Side-chain replacements in a minibinder against a Pseudomonadota heme-binding protein

The target was a heme-binding protein from Pseudomonadota.

Target sequence: MSQKPLLTIEDAKRVASAAEAEARRNGWRVTIAVVDDGGHLLYLERSHNTQFGSVETAIQKAHAAVAFRRPTKASEDAVLSGRLIHLALPGVIPAEGGVPLEISGFIVGGLGISGVRSFQDGQIAAAGVAALTTGHSNSLSGDH

Starting minibinder: MTLEEVAKELAKMSPEELRQFAKKRVRNMGFSDEELADKLLEVFKKMIELNEAKGDPKLYKKVAKELEKAYKEYLKRRRIADENIAN

Predicted starting complex, target first:
Amino acid sequence: MSQKPLLTIEDAKRVASAAEAEARRNGWRVTIAVVDDGGHLLYLERSHNTQFGSVETAIQKAHAAVAFRRPTKASEDAVLSGRLIHLALPGVIPAEGGVPLEISGFIVGGLGISGVRSFQDGQIAAAGVAALTTGHSNSLSGDH
Amino acid sequence: MTLEEVAKELAKMSPEELRQFAKKRVRNMGFSDEELADKLLEVFKKMIELNEAKGDPKLYKKVAKELEKAYKEYLKRRRIADENIAN
């Protein structure tokens, strides 16, 4: 029997809020997607005037991060270093911006960002991840 | 999946299906650049050709060099497409 924690809608909104704040601080308009540990959409937010193609992309990045249990940046790096198969593999998204969401060492979901340059999508994703880790860690410590 | 398995799947597509597949892959990476899709299409074509050349060592080496060139052109265009993403 697994004691794996679940990513709640409140967790998803907190992650998305931190990602949105990072995007806003930089003047970047993006789509933010959070998926559960099965890769299914839990929360989606598209900033106004963000190209609508970013919706599917953000969802796919979040899904890929869960499915392959690693940031989508790993697949981007693989392509850039010569591993061409990543360009054609089903479900692989070789573009930065997708990251796993972890609680207590378990991957409980994924975060996907799309709408700006690859490394900027990744910066936004990192801010979202940090909000989950910080909030969860404080809760578990029992000091606050 | 191996390179051989991927190449076989790509080879099942008609020329137009392969073009649309390349466009979809580029879009799924967050790009809308048509030239980038064209460069990816060339990479896919060379992957197919390389797999078909496995029984001919001289042809295999020639196609491998062509694949490397197509891949480098894809990477060059990808950098441009990424830098041109508007916000």

Nothing was measured experimentally; all structures and binding effects were computational predictions.

1. N28→L, in binder helix 2, left predicted affinity about equal to that of the parent, initially the starting design. The asparagine had only grazed target T57 and I93, whereas leucine packed against target E56, Q60 and I93. Binder R25 and N87 each lost a hydrogen bond to the target backbone, perhaps offsetting that gain. The replacement was not kept.

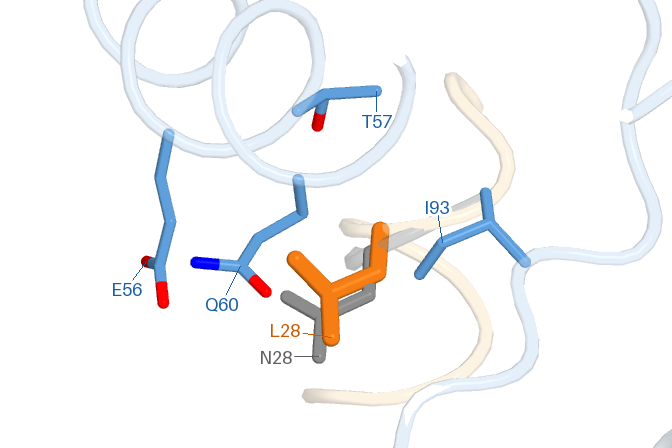
Binder N28→L, with the old side chain gray, the new one orange, and target E56, T57, Q60 and I93 blue. The close-ups each come from a single predicted structure, whose polar contacts are dashed; the text follows the consensus of the predictions, so the two can differ.

2. A mutant combining T2→V and G30→Q in loops with V6→M in helix 1 was far less likely to bind, by the model, and was discarded. Binder position 2 stayed peripheral, while methionine extended the contact with target I85 to A88 and L89. Glutamine added hydrogen bonds to target K61, S114, D121 and the V116 backbone. These gains did not explain the decline, although losing a flexible glycine may have strained the loop.

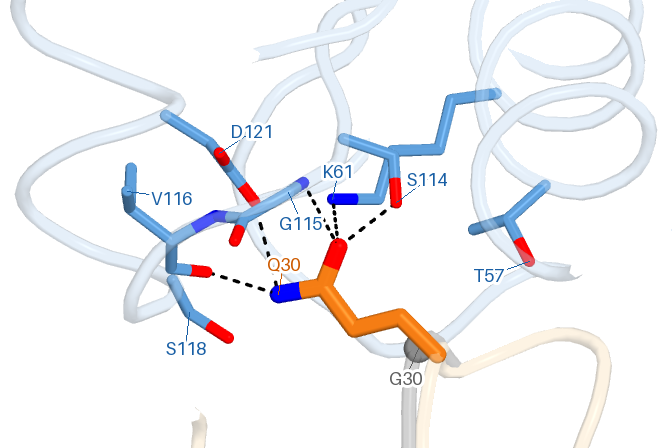
Binder G30→Q with target T57, K61, S114, V116 and D121.

3. L67→W, in helix 4, was expected to reduce affinity and was dropped. Both side chains rested against target L84, and binder M29 gained contact with target L87. No lost contact accounted for the result; the bulky indole possibly fitted less well than leucine.

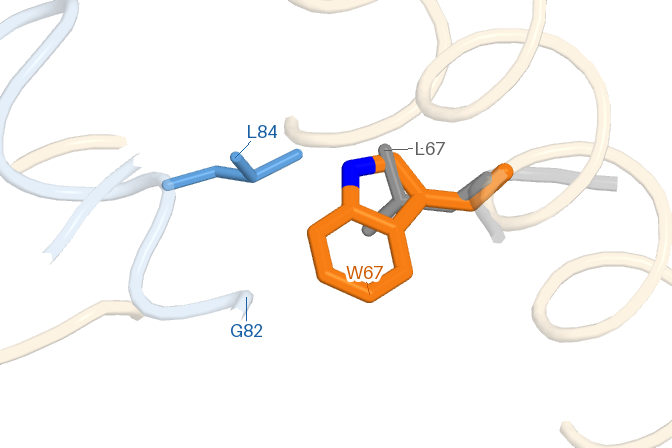
Binder L67→W with target G82 and L84.

4. With F44→Q in helix 3, predicted affinity fell sharply, and the parent was retained. Phenylalanine had packed against target L87 and A88, whereas glutamine made no stable contact. New packing by binder V6, R25 and M47 did not compensate, suggesting that this nonpolar patch needed a hydrophobic partner.

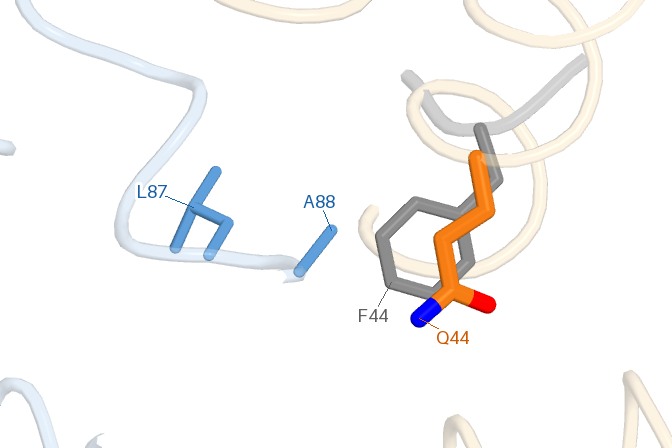
Binder F44→Q with target L87 and A88.

5. The model rated L40→F, also in helix 3, much less likely to bind, and it was rejected. The ring still met target L87, but binder F44 lost its contact there and binder Y71 lost a hydrogen bond to the target G82 backbone. A second rigid ring may have crowded its neighbor away from target L87.

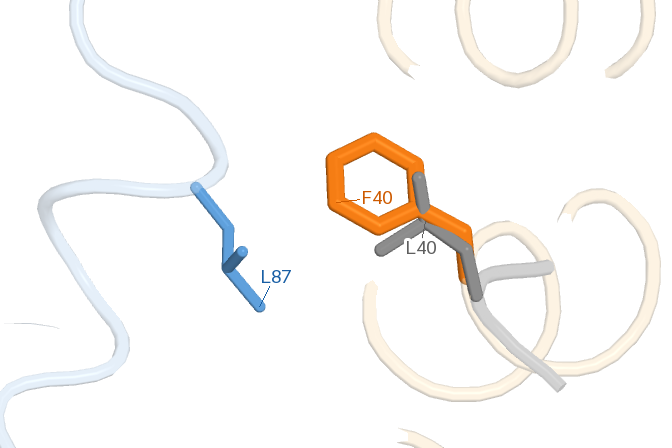
Binder L40→F with target L87.

6. Together, R25→Y in helix 2, Y71→W in helix 4 and N87→K at the C terminus greatly reduced expected affinity and were not kept. The mutant could not be placed reliably on the target. In the parent, binder R25 had hydrogen-bonded to the backbone of target H86, L87, L89 and V92, a network that tyrosine could hardly reproduce. Binder Y71 and N87 had also bonded to the target backbone, so no single cause was isolated.

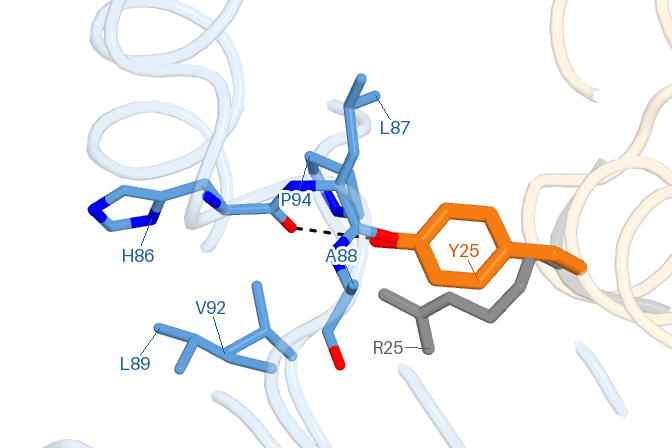
Binder R25→Y with target H86, L87, L89 and V92.

7. Combining R27→Y, F44→Q and L67→F, in helices 2, 3 and 4, made binding far less likely by the model, and the parent stayed. No dependable binding mode emerged. Binder R27 had bonded to target T57 through its own backbone, and binder L67 had covered target L84. F44→Q, already damaging alone, may have sufficed, leaving the other two effects unresolved.

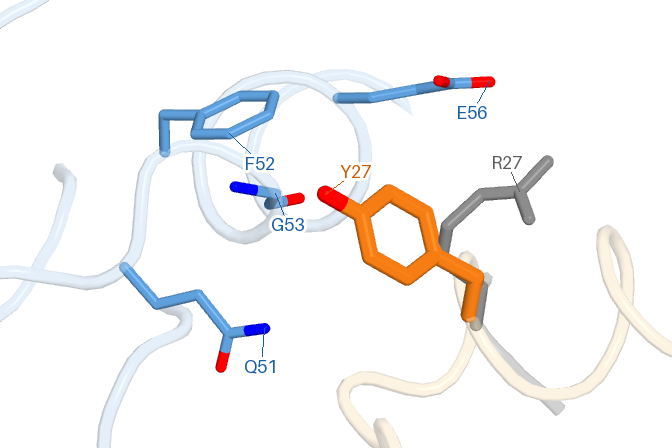
Binder R27→Y with target Q51, F52, G53 and E56.

8. V6→S and L10→F in helix 1, with R25→L in helix 2, were expected to reduce affinity severely and were discarded. The mutant's position on the target was uncertain. Binder V6 and L10 had made nonpolar contacts with target I85 and A88, respectively, and leucine could not supply arginine's hydrogen bonds. Any of the three replacements could have contributed.

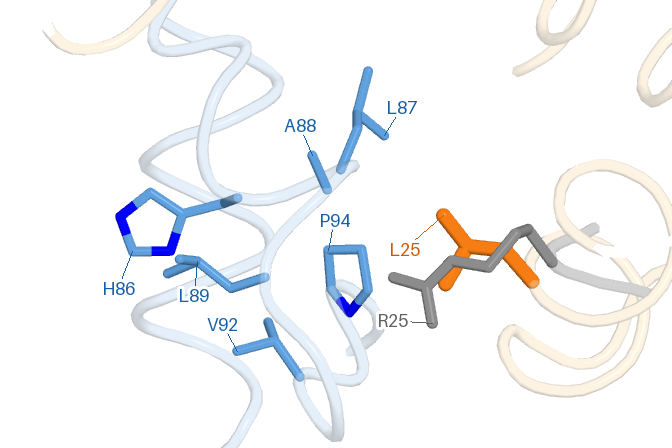
Binder R25→L with target H86, L87, L89 and V92.

9. V43→A, in helix 3, caused a large drop in predicted affinity and was not adopted. Valine had only brushed target L87, yet with alanine, which made no lasting contact, the binder shifted. Binder Y74 left target L87, and binder Y71 lost hydrogen bonds to target V79 and G82. Valine may therefore have supported the helix packing that positioned these residues.

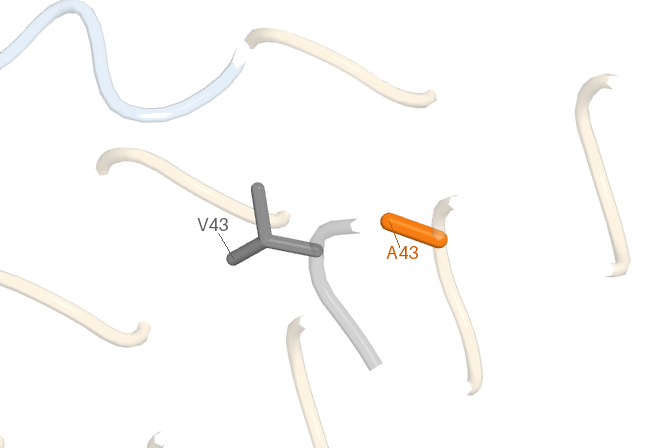
Binder V43→A, with the parent superimposed on the new pose and no target residue near enough to draw.

10. L75→A, in helix 4, was expected to enhance affinity, and this mutant became the parent. Leucine had made marginal contact with target V79 and L80; alanine made no steady contact. Binder M47 gained packing against target L84, and binder D82 a hydrogen bond to target S118, although binder Y71 lost bonds to target V79 and G82. Removing bulk possibly let the helix settle more favorably.

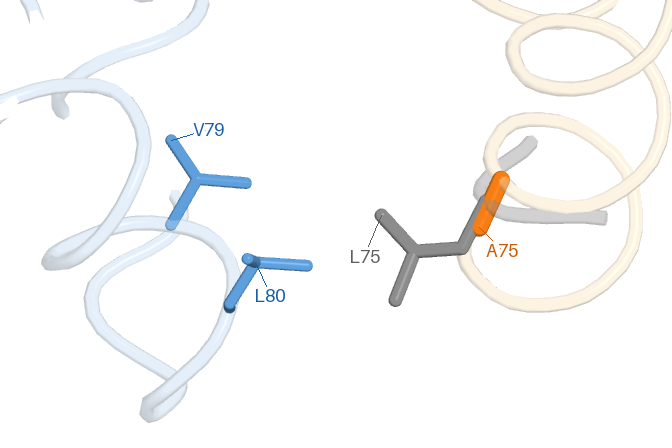
Binder L75→A with target V79 and L80.

11. Predicted affinity was essentially unchanged by E83→A in helix 4, which was not carried forward. Both side chains merely skimmed target R117, suggesting that the negative charge contributed little in this parent.

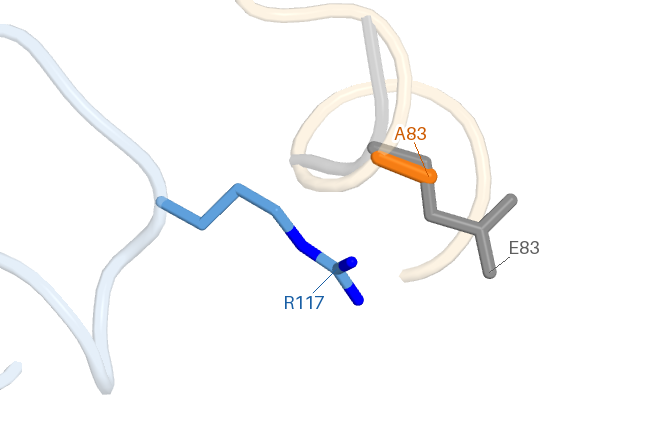
Binder E83→A with target R117.

12. The mutant carrying L3→F in helix 1, E83→A in helix 4 and I85→K in the C-terminal loop was about as likely to bind as the parent, by the model, and did not replace it. Phenylalanine preserved the contact with target I85. Lysine kept the packing against target V116, presumably through its aliphatic stem, and added a hydrogen bond to that residue's backbone. Binder N28 lost contact with target I93.

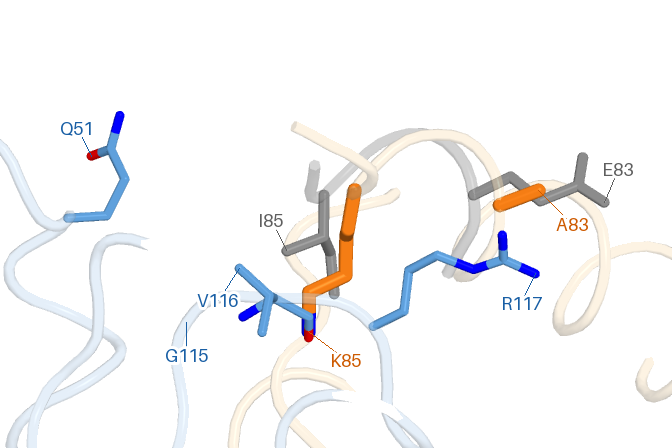
Binder I85→K and E83→A with target Q51, G115, V116 and R117.

13. N28→L in helix 2, with R78→Y and E83→A in helix 4, lowered expected affinity, so the parent was kept. Leucine traded contact with target I93 for E56 and T57. At binder position 78, a hydrogen bond to the target P94 backbone gave way to bonds with target E76 and S118. Binder Y71 gained contacts, but binder R25 lost its bonds to target H86 and L89, a plausible cost that could not be assigned to one replacement.

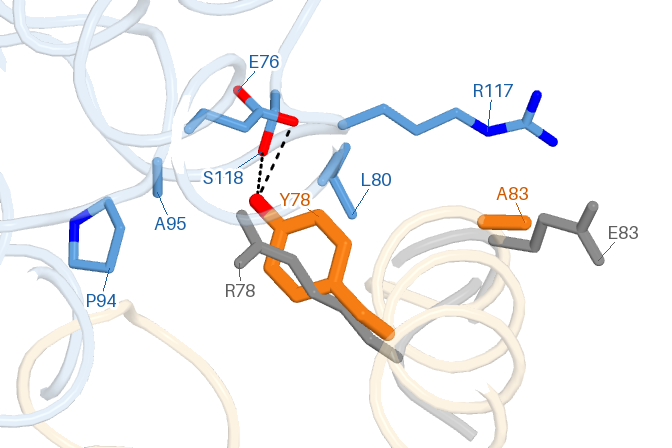
Binder R78→Y and E83→A with target E76, P94, R117 and S118.

14. By the model, the helix 4 charge reversal R78→E made binding less likely, and it was set aside. Glutamate lost the bond to target P94 and found no stable partner, while binder D82 lost a hydrogen bond to target S118. Repulsion from nearby target E76 may have contributed.

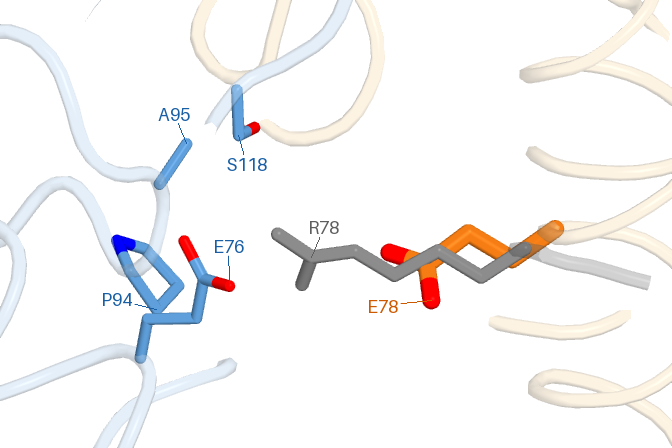
Binder R78→E with target E76, P94, A95 and S118.

15. Y71→G and R78→Y in helix 4, with I85→K in the C-terminal loop, gave a mutant more likely to bind, by the model, which became the parent. Glycine gave up the packing against target V79 and L84, but binder Y74 now reached target V79. Binder Y78 again exchanged the bond to target P94 for bonds to target E76 and S118, also packing against the glutamate, and binder K85 stayed against target V116. Binder R25 kept its network this time, which may have allowed a benefit to emerge, although no replacement was tested alone.

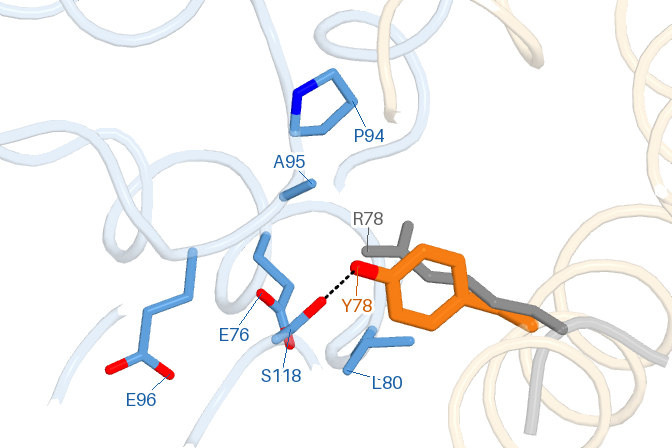
Binder R78→Y with target E76, P94 and S118.

16. L40→R, in helix 3, had little effect on expected affinity and was not retained. Arginine still packed against target L87 and bonded to its backbone, but binder R25 lost its own bond there, apparently an even exchange. The flexible chain may have fitted where the rigid phenylalanine of mutant 5 had not.

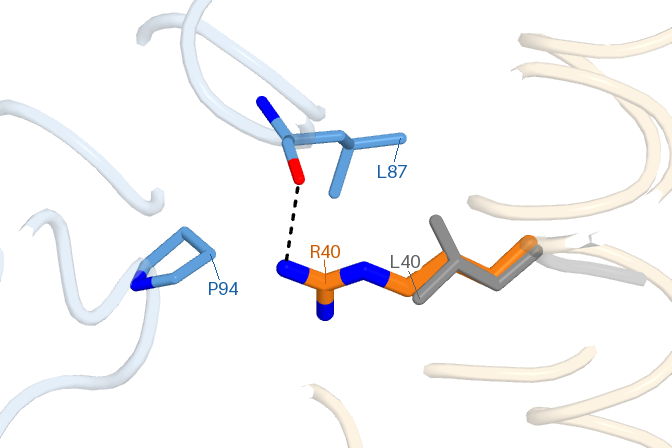
Binder L40→R with target L87 and P94.

The best design was mutant 15, carrying Y71→G, L75→A, R78→Y and I85→K. By the model, it was far more likely to bind than the starting design, and its interface was predicted with confidence.

Final sequence: MTLEEVAKELAKMSPEELRQFAKKRVRNMGFSDEELADKLLEVFKKMIELNEAKGDPKLYKKVAKELEKAGKEYAKRYRIADENKAN

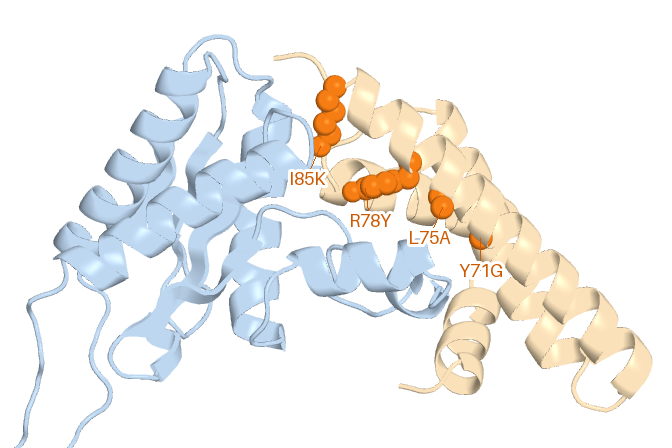
The final complex, with the target pale blue, the binder pale orange and the side chains that differ from the start as orange spheres.

Overall, the predictions favored hydrophobic coverage of target L84, I85, L87 and A88 by binder V6, L40, V43, F44, M47, L67 and Y74. They also favored keeping binder R25 bonded to the adjacent target backbone, although it was only ever replaced in combination. Along helix 4, the preferred arrangement had alanine at binder position 75, with binder Y78 and D82 providing hydrogen bonds around target E76 and S118; binder G71, Y78 and K85 were supported only as a set. The predictions disfavored glutamine at binder position 44, alanine at 43, bulky rings at 40 or 67, and a negative charge at 78.